The nanobody covered a surface of strands and loops, bordered by helices, on a substrate-binding periplasmic protein from Colwellia. The structures and outcomes reported here came from a structure prediction model, not from measurement, and real binding may differ.

Target sequence: MLANTGQNNGEIMRIWTYGDENKQTVRVPTPYYYLQTMPFSLVSRQINIVNKDDLKKYKLAKVRGVKHTNNITKGLRNVFEMNSTENMFKILQNGLVDVVLTNTIDGQLILKRLGYENIVPAKEPLAVLPLYHYIHQKNKNLVPLINQEILRLQQNGELRKLIALAEKQVISLNHQ

Starting nanobody sequence: EVQLVESGGGLVQAGGSLRLSCVASGIDLSKYGYAWYRQPPGNERDWVATISNVGTDYADSVKGRFTVSRDNAKNTLYLQMNSLEPEDTATYYCWDFYTDIWGQGTLVTVSS

Here is the predicted structure of the unmutated complex.
């Protein structure tokens, strides 16, 4: 929204479709982060989810109106929609559903806040959506420079280290 | 183990066409987005094209000439390159953003 007015120089951490809806911005084409669609379940249940089809066997919960979880659950019948991530994990803890779907970091933050140590993510996400930096059209000449910097950080392994550090810091700050 | 293997490079005259393939193993191609990058001799890697579940995008220098596609049944990513120019000479790499795995590259040489 703000990038469309020219009041700032870009947008951070936006999905691909943001660019389709915000024609006054230009996507930096190398992604620098990602959003994972992650199933979580009680560790005691030893539920193994590898792909979308495995979800059919289970009673599921997701937060209402969230695109990445809507996409994964399209056509499934046993999907309960919740109004918050916190309430979603509470009904999982109480055994009312078998699996909840959210992004990995949000899930980990909420589990830490609730003190739930008996709920774990699957080994692999069901989907990964790359996140991009968007720049107002007036600054499009910076796109190649920013893109090359992101690519350099990927190629030398530094981007992955920076992501891991930032995620760890976000999780640690929620304890304070 | 996740692997990406590019093929289809070679020597071609300007104006010609090539189709590059990137075969993925150990990963489900339908879950992720993929990109083609190229590295001209003596230069850094540049982005060429991206395909994801929500669309495709191309660098301005290849728009209208190159088409990215994928065949999920064969777990293969394609880059159709038409109207090739000498400036397209490069090693072409496919890349999976989730695993951060690059292929070994395939060399395309476009002669004038």

Residues were numbered sequentially along each chain, without an antibody numbering scheme. In the starting model, the binder's CDR1 met target Val50 and Val128, CDR2 lay against Trp16, Thr17 and Arg27, and CDR3 reached Pro31, Val128, Pro130, Gln154 and Arg160. The framework also took part, contacting target Pro29, Thr30, Gln148 and Leu151. All mutations were made in the binder, and each variant was built on and compared with the current lead, initially the starting design.

The variant carrying Y32F in CDR1 and D57N in CDR2 was a poorer predicted binder. Binder Tyr32 had packed against target Val128, while Asp57 had rested on target Trp16 and formed a salt bridge with Arg27. The mutations removed a hydroxyl and a negative charge, respectively. Losing the ion pair may have mattered, but the variant could not be placed reliably on the target, so its contacts were unknown.

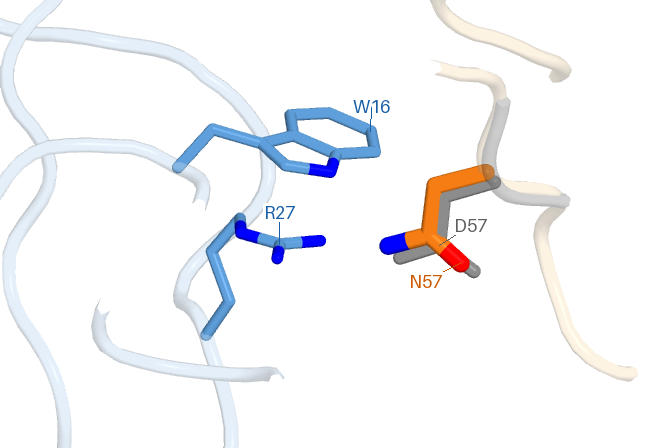
D57N near target Trp16 and Arg27, with the variant laid onto the earlier design's pose (old side chain gray, new one orange, target residues blue). In every panel, a dashed line is a polar contact in that particular model; the text counts only contacts that most of the models share.

G55L in CDR2, combined with T99S in CDR3, was disfavored by the calculation. Binder Gly55 had only grazed target Trp16, and Thr99 had used its backbone to hydrogen-bond to Arg160. Leucine may have restricted a loop that relied on glycine's flexibility, although the binding mode was again too uncertain to show a cause.

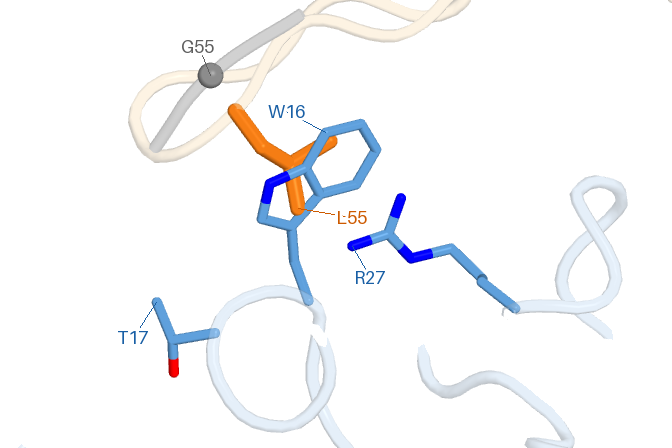
G55L near target Trp16, Thr17 and Arg27, with the variant superimposed on the earlier design's pose.

With V54E in CDR2, predicted affinity increased greatly. The valine had packed against target Trp16 and Thr17. The glutamate kept the Trp16 contact, added a backbone hydrogen bond to it and reached Leu129. In CDR3, binder Tyr98 gained contact with target Gln36, and Asp100 a hydrogen bond to Gln154. No salt bridge appeared at position 54, so the benefit may have come from a longer side chain and a better-seated interface. This variant became the current lead.

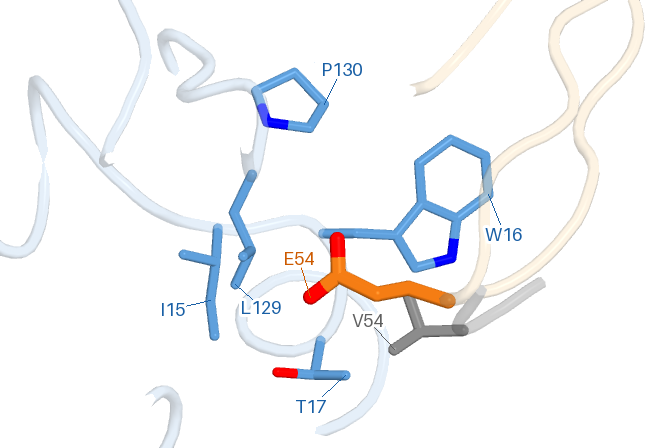
V54E with target Ile15, Trp16, Thr17, Leu129 and Pro130.

G33F in CDR1 and D100N in CDR3 were together predicted to improve binding. Binder Gly33 had made no lasting contact, whereas Phe33 lay against target Pro31, Tyr34, Val128, Leu129 and Pro130, a largely nonpolar patch well suited to an aromatic ring. Asn100 gave up the aspartate's salt bridge with target Arg160 but hydrogen-bonded to both the side chain and the backbone of Gln154. Binder Glu54 lost its hydrogen bond to target Trp16 and met Lys67. Filling the patch was a plausible source of the gain, though the mutations were not tested separately. Both were carried forward.

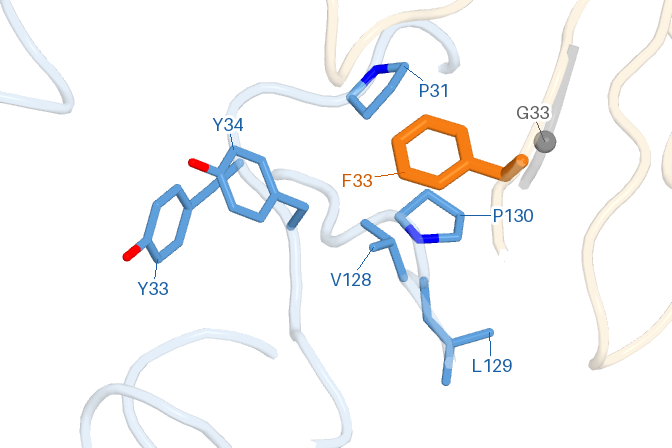
G33F with target Pro31, Tyr33, Tyr34, Val128, Leu129 and Pro130.

Pairing Y32D with N53Y in CDR2 gave a much poorer predicted binder. Binder Asp32 scarcely reached target Val128, where the tyrosine had packed. Tyr53 settled against target Asn71, which the asparagine had only brushed, but the nanobody shifted and its Phe33 lost Tyr34, Val128 and Leu129. A short, charged side chain was probably a poor partner for the nonpolar valine, although either mutation could have caused the shift.

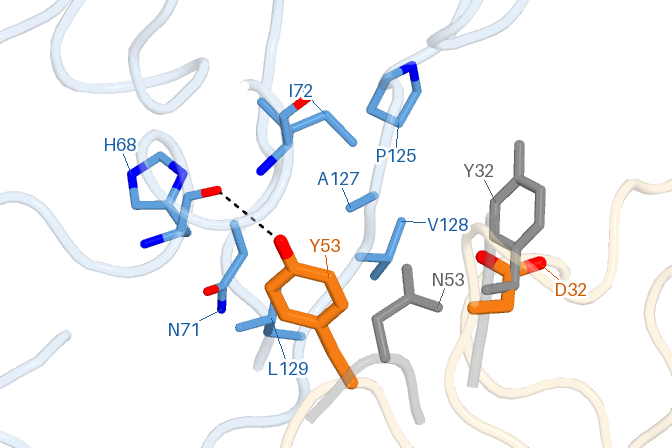
N53Y and Y32D with target His68, Asn71, Ile72, Pro125, Ala127, Val128 and Leu129.

The calculation strongly disfavored Y32W with N53K. Binder Trp32 still packed against target Val128, while Lys53 found no stable partner. Nearby, binder Lys31 lost its backbone-to-backbone hydrogen bond with Val128, and Phe33 lost contact with target Tyr34 and Val128. The larger ring may have unseated CDR1, but an effect of the lysine could not be excluded.

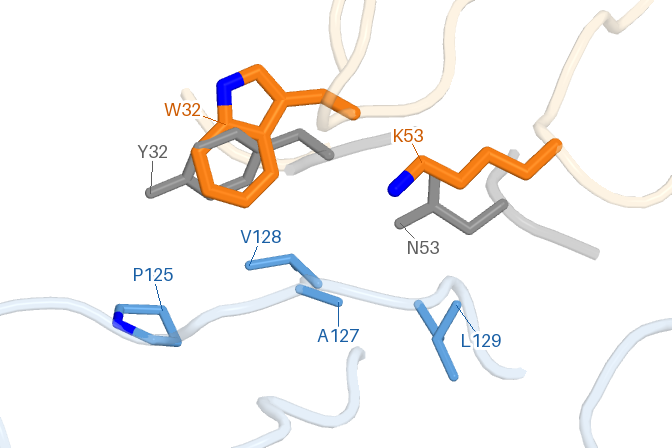
Y32W and N53K with target Pro125, Ala127, Val128 and Leu129.

S52T in CDR2, together with T99R, was favored by the calculation. Binder Thr52 packed against target Pro130 as the serine had, and Arg99, like the threonine before it, made only marginal contact with target Arg160. Binder Glu54 gained packing with target Asn71, and Trp95 with Leu151, while Phe33 lost Tyr34. The extra methyl group of threonine may have suited the proline ring, but the contacts gave no clear explanation. The current lead took on both mutations.

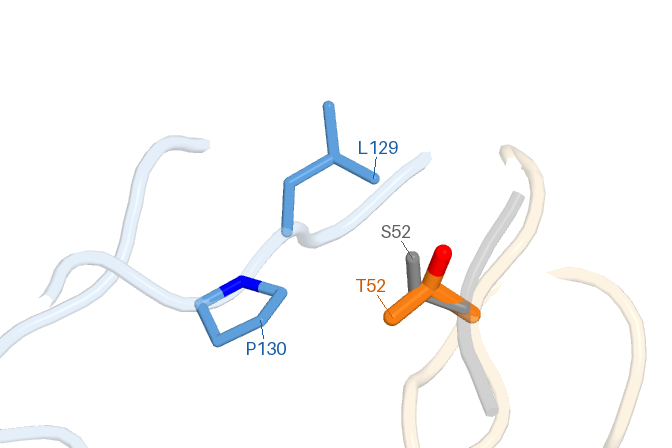
S52T with target Leu129 and Pro130.

F33W alone was predicted to impair binding severely. Binder Trp33 retained target Pro31 and Pro130 and hydrogen-bonded to Tyr132, but it lost the phenylalanine's contacts with Val128 and Leu129. Binder Lys31 also lost its salt bridge with target Glu124 and its backbone pairing with Val128. The bulkier indole apparently could not sit in the patch without drawing CDR1 away from that strand, and the new hydrogen bond did not compensate.

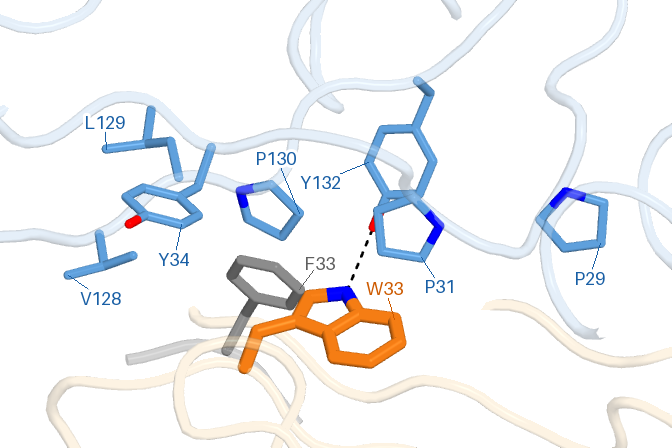
F33W with target Pro29, Pro31, Tyr34, Val128, Leu129, Pro130 and Tyr132.

Predicted affinity decreased when N53Y was combined with D57G. Binder Tyr53 packed against target Asn71, Ala127 and Leu129, more extensively than the asparagine had, but Gly57 could not replace the aspartate's salt bridge with Arg27. Binder Lys31 also parted from target Glu124, and Glu54 stopped packing against Asn71. The lost ion pairs may have outweighed the added packing, or the tyrosine may have competed with Glu54 for space.

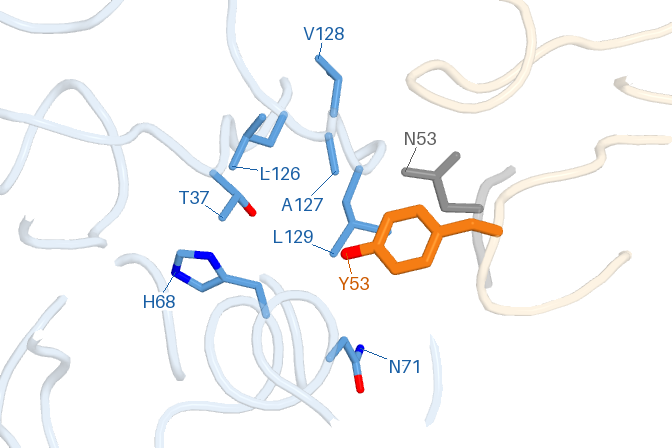
N53Y with target Thr37, His68, Asn71, Leu126, Ala127, Val128 and Leu129.

A variant with F33Y and N100Y was a far poorer predicted binder. Of the phenylalanine's partners, binder Tyr33 kept only target Pro130, suggesting that the patch had little room for a hydroxyl. Tyr100 packed against target Gln154 and Arg160 but lacked the asparagine's hydrogen bond to the Gln154 backbone. Target Glu124 formed its salt bridge with binder Arg99 in place of Lys31. Either mutation could have contributed to the decline.

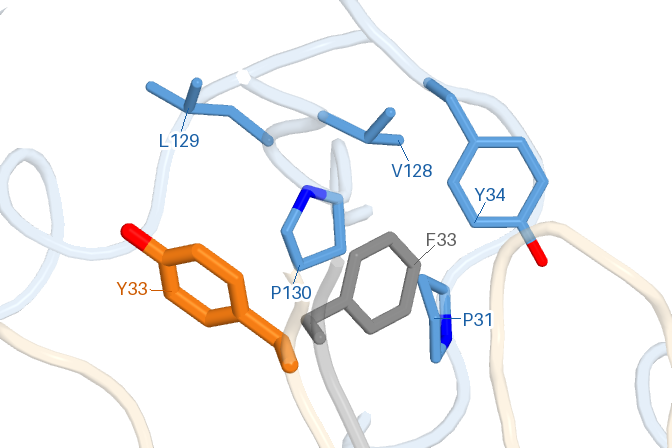
F33Y with target Pro31, Tyr34, Val128, Leu129 and Pro130.

The CDR3 mutations F97M and Y98A were predicted to impair binding. Binder Phe97 had packed against target Pro31, Tyr32, Tyr33, Tyr34, Gln154 and Leu159, with a backbone hydrogen bond to Gln154. Methionine retained only target Pro31, Tyr32 and Tyr33. Binder Ala98 still touched target Tyr34 but lost the tyrosine's packing with Val128 and hydrogen bond to Gln36. The smaller side chains seemed unable to span the surface covered by the rings.

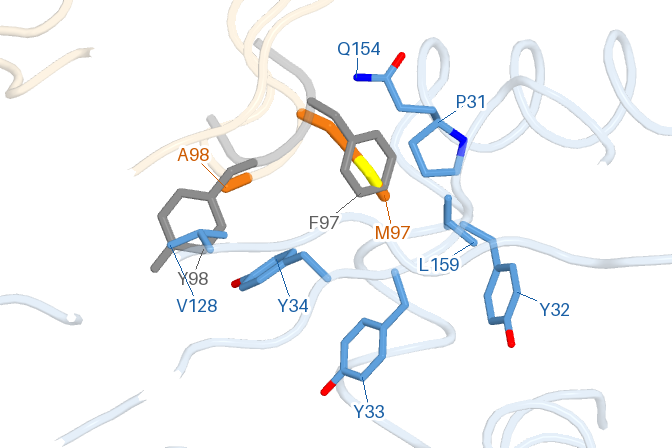
F97M and Y98A with target Pro31, Tyr32, Tyr33, Tyr34, Val128, Gln154 and Leu159.

The reversion E54V, accompanied by N100H, lowered predicted affinity. In the current lead, binder Glu54 formed a salt bridge with target Lys67, hydrogen-bonded to Asn71 and packed against Leu129. Valine touched target Trp16 and Asn71 but could make neither polar interaction. Binder His100 lay against target Arg160 instead of bonding to Gln154, and Phe97 lost its own hydrogen bond to Gln154. The outcome agreed with the earlier preference for glutamate, though the histidine may have shared responsibility.

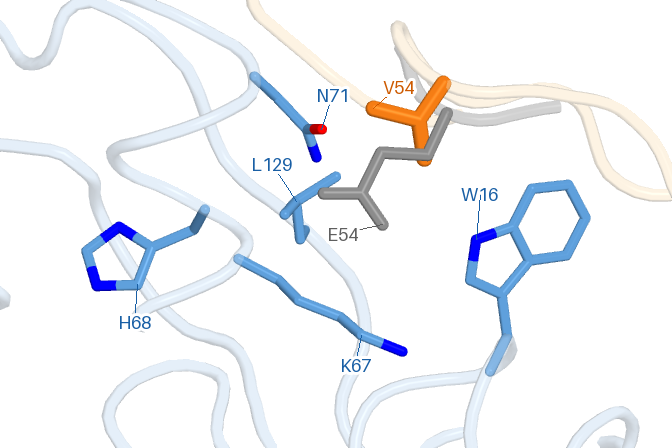
E54V with target Trp16, Lys67, His68, Asn71 and Leu129.

Y32F with F33L was heavily disfavored by the calculation. Binder Phe32 packed against target Ala127 and Val128 but lacked the hydrogen bond that the tyrosine made to Glu124. Leu33 reached only target Pro130, and binder Lys31 again lost its backbone pairing with Val128. Leucine was nonpolar like phenylalanine, so the patch probably also required the right shape, although the missing hydroxyl at position 32 could have added to the loss.

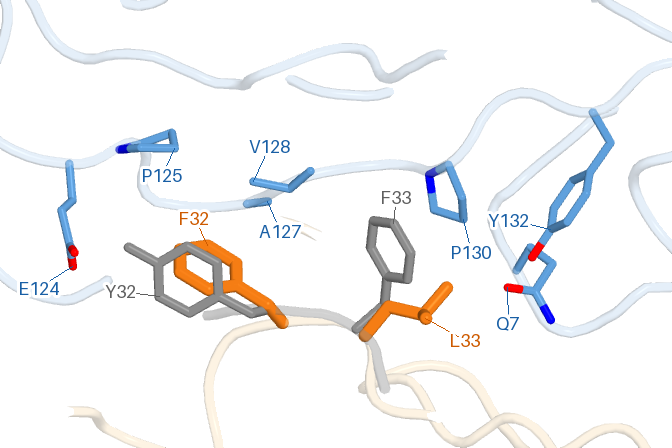
F33L and Y32F with target Gln7, Glu124, Pro125, Ala127, Val128, Pro130 and Tyr132.

Introducing F97L and Y98V produced a poorer predicted binder. Binder Leu97 kept target Pro31, Tyr34 and Gln154 but lost Tyr32, Tyr33, Leu159 and the backbone hydrogen bond. Val98 retained only target Tyr34, reaching neither Val128 nor Gln36. As with methionine and alanine, aliphatic side chains appeared to be incomplete substitutes for the aromatic pair.

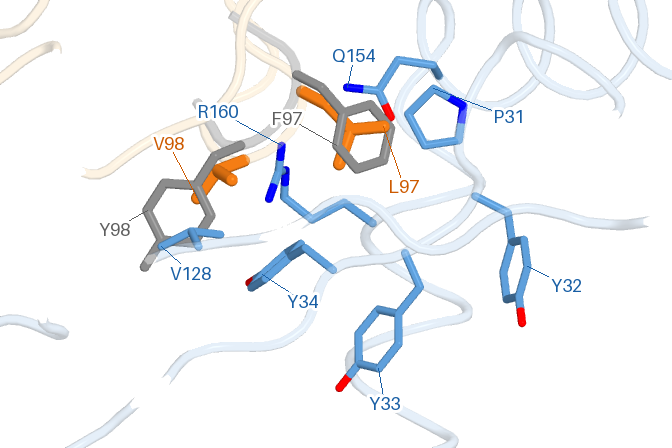
F97L and Y98V with target Pro31, Tyr32, Tyr33, Tyr34, Val128, Gln154 and Arg160.

Predicted affinity fell sharply with F97T. Binder Thr97 made backbone hydrogen bonds to target Tyr34 and Gln154, but all of the phenylalanine's packing disappeared, and binder Glu54 no longer packed against target Asn71 or Leu129. As a single mutation, it isolated the importance of position 97 and suggested that hydrogen bonds could not replace nonpolar bulk there.

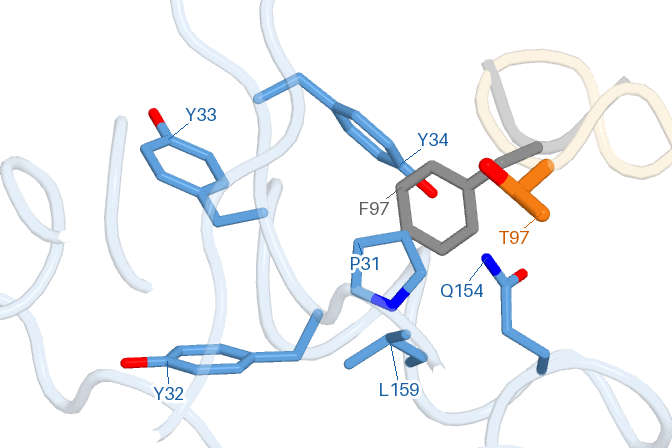
F97T with target Pro31, Tyr32, Tyr33, Tyr34, Gln154 and Leu159.

T52Y and Y98E together were predicted to weaken binding substantially. Binder Tyr52 added target Trp16 and Leu129 to the threonine's contact with Pro130. Glu98 preserved the packing with target Tyr34 and the hydrogen bond to Gln36, but lost Val128, while binder Trp95 left target Leu151. A charge beside nonpolar surface or crowding at position 52 may have been costly, but the modest contact losses did not fully explain so large an effect.

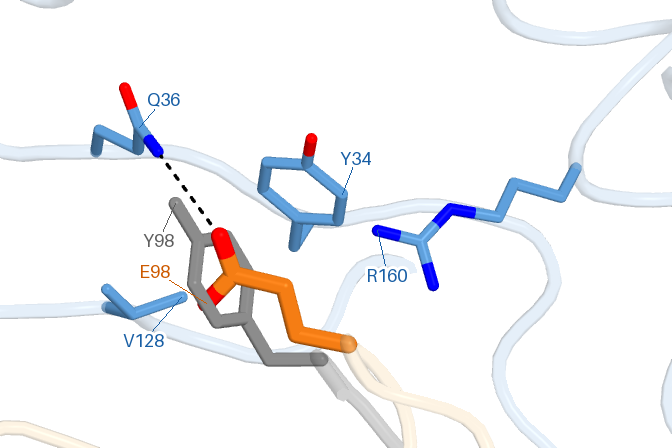
Y98E with target Tyr34, Gln36, Val128 and Arg160.

The best design overall carried G33F, S52T, V54E, T99R and D100N. It was a far better predicted binder than the starting nanobody, and its interface was modelled with confidence.

Final nanobody sequence: EVQLVESGGGLVQAGGSLRLSCVASGIDLSKYFYAWYRQPPGNERDWVATITNEGTDYADSVKGRFTVSRDNAKNTLYLQMNSLEPEDTATYYCWDFYRNIWGQGTLVTVSS

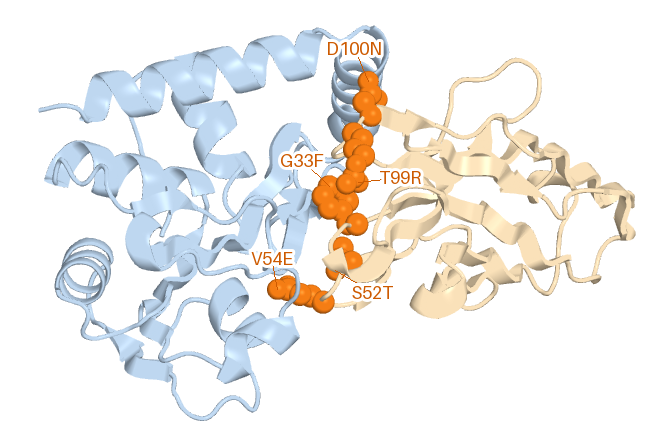
The whole final complex, with the target pale blue, the binder pale orange and the side chains that differ from the start as orange spheres.

Taken together, the predictions favored an interface built around two binder phenylalanines: Phe33 on the patch of target Pro31, Val128, Leu129 and Pro130, and Phe97 against target Pro31 to Tyr34, Gln154 and Leu159. Beside them, tyrosines at binder positions 32 and 98 combined packing on target Val128 with hydrogen bonds to Glu124 and Gln36, respectively. The favored polar contacts paired binder Lys31 with target Glu124 and the Val128 backbone, Glu54 with Lys67 and Asn71, Asp57 with Arg27, and Asn100 with Gln154. Binder Thr52 supplied a small side chain against target Pro130, while Tyr37, Trp95 and Trp102 covered Leu151.

The clearest changes to avoid, according to the calculation, were a larger ring at binder position 33 and a small polar residue at 97. Variants with tyrosine or leucine at 33, replacements at 32 or 98, bulky residues at 52 or 53, or no acid at 57 were also disfavored, though always alongside a second mutation. Added contacts were repeatedly insufficient when CDR1 lost its modelled hold on the target strand around Val128.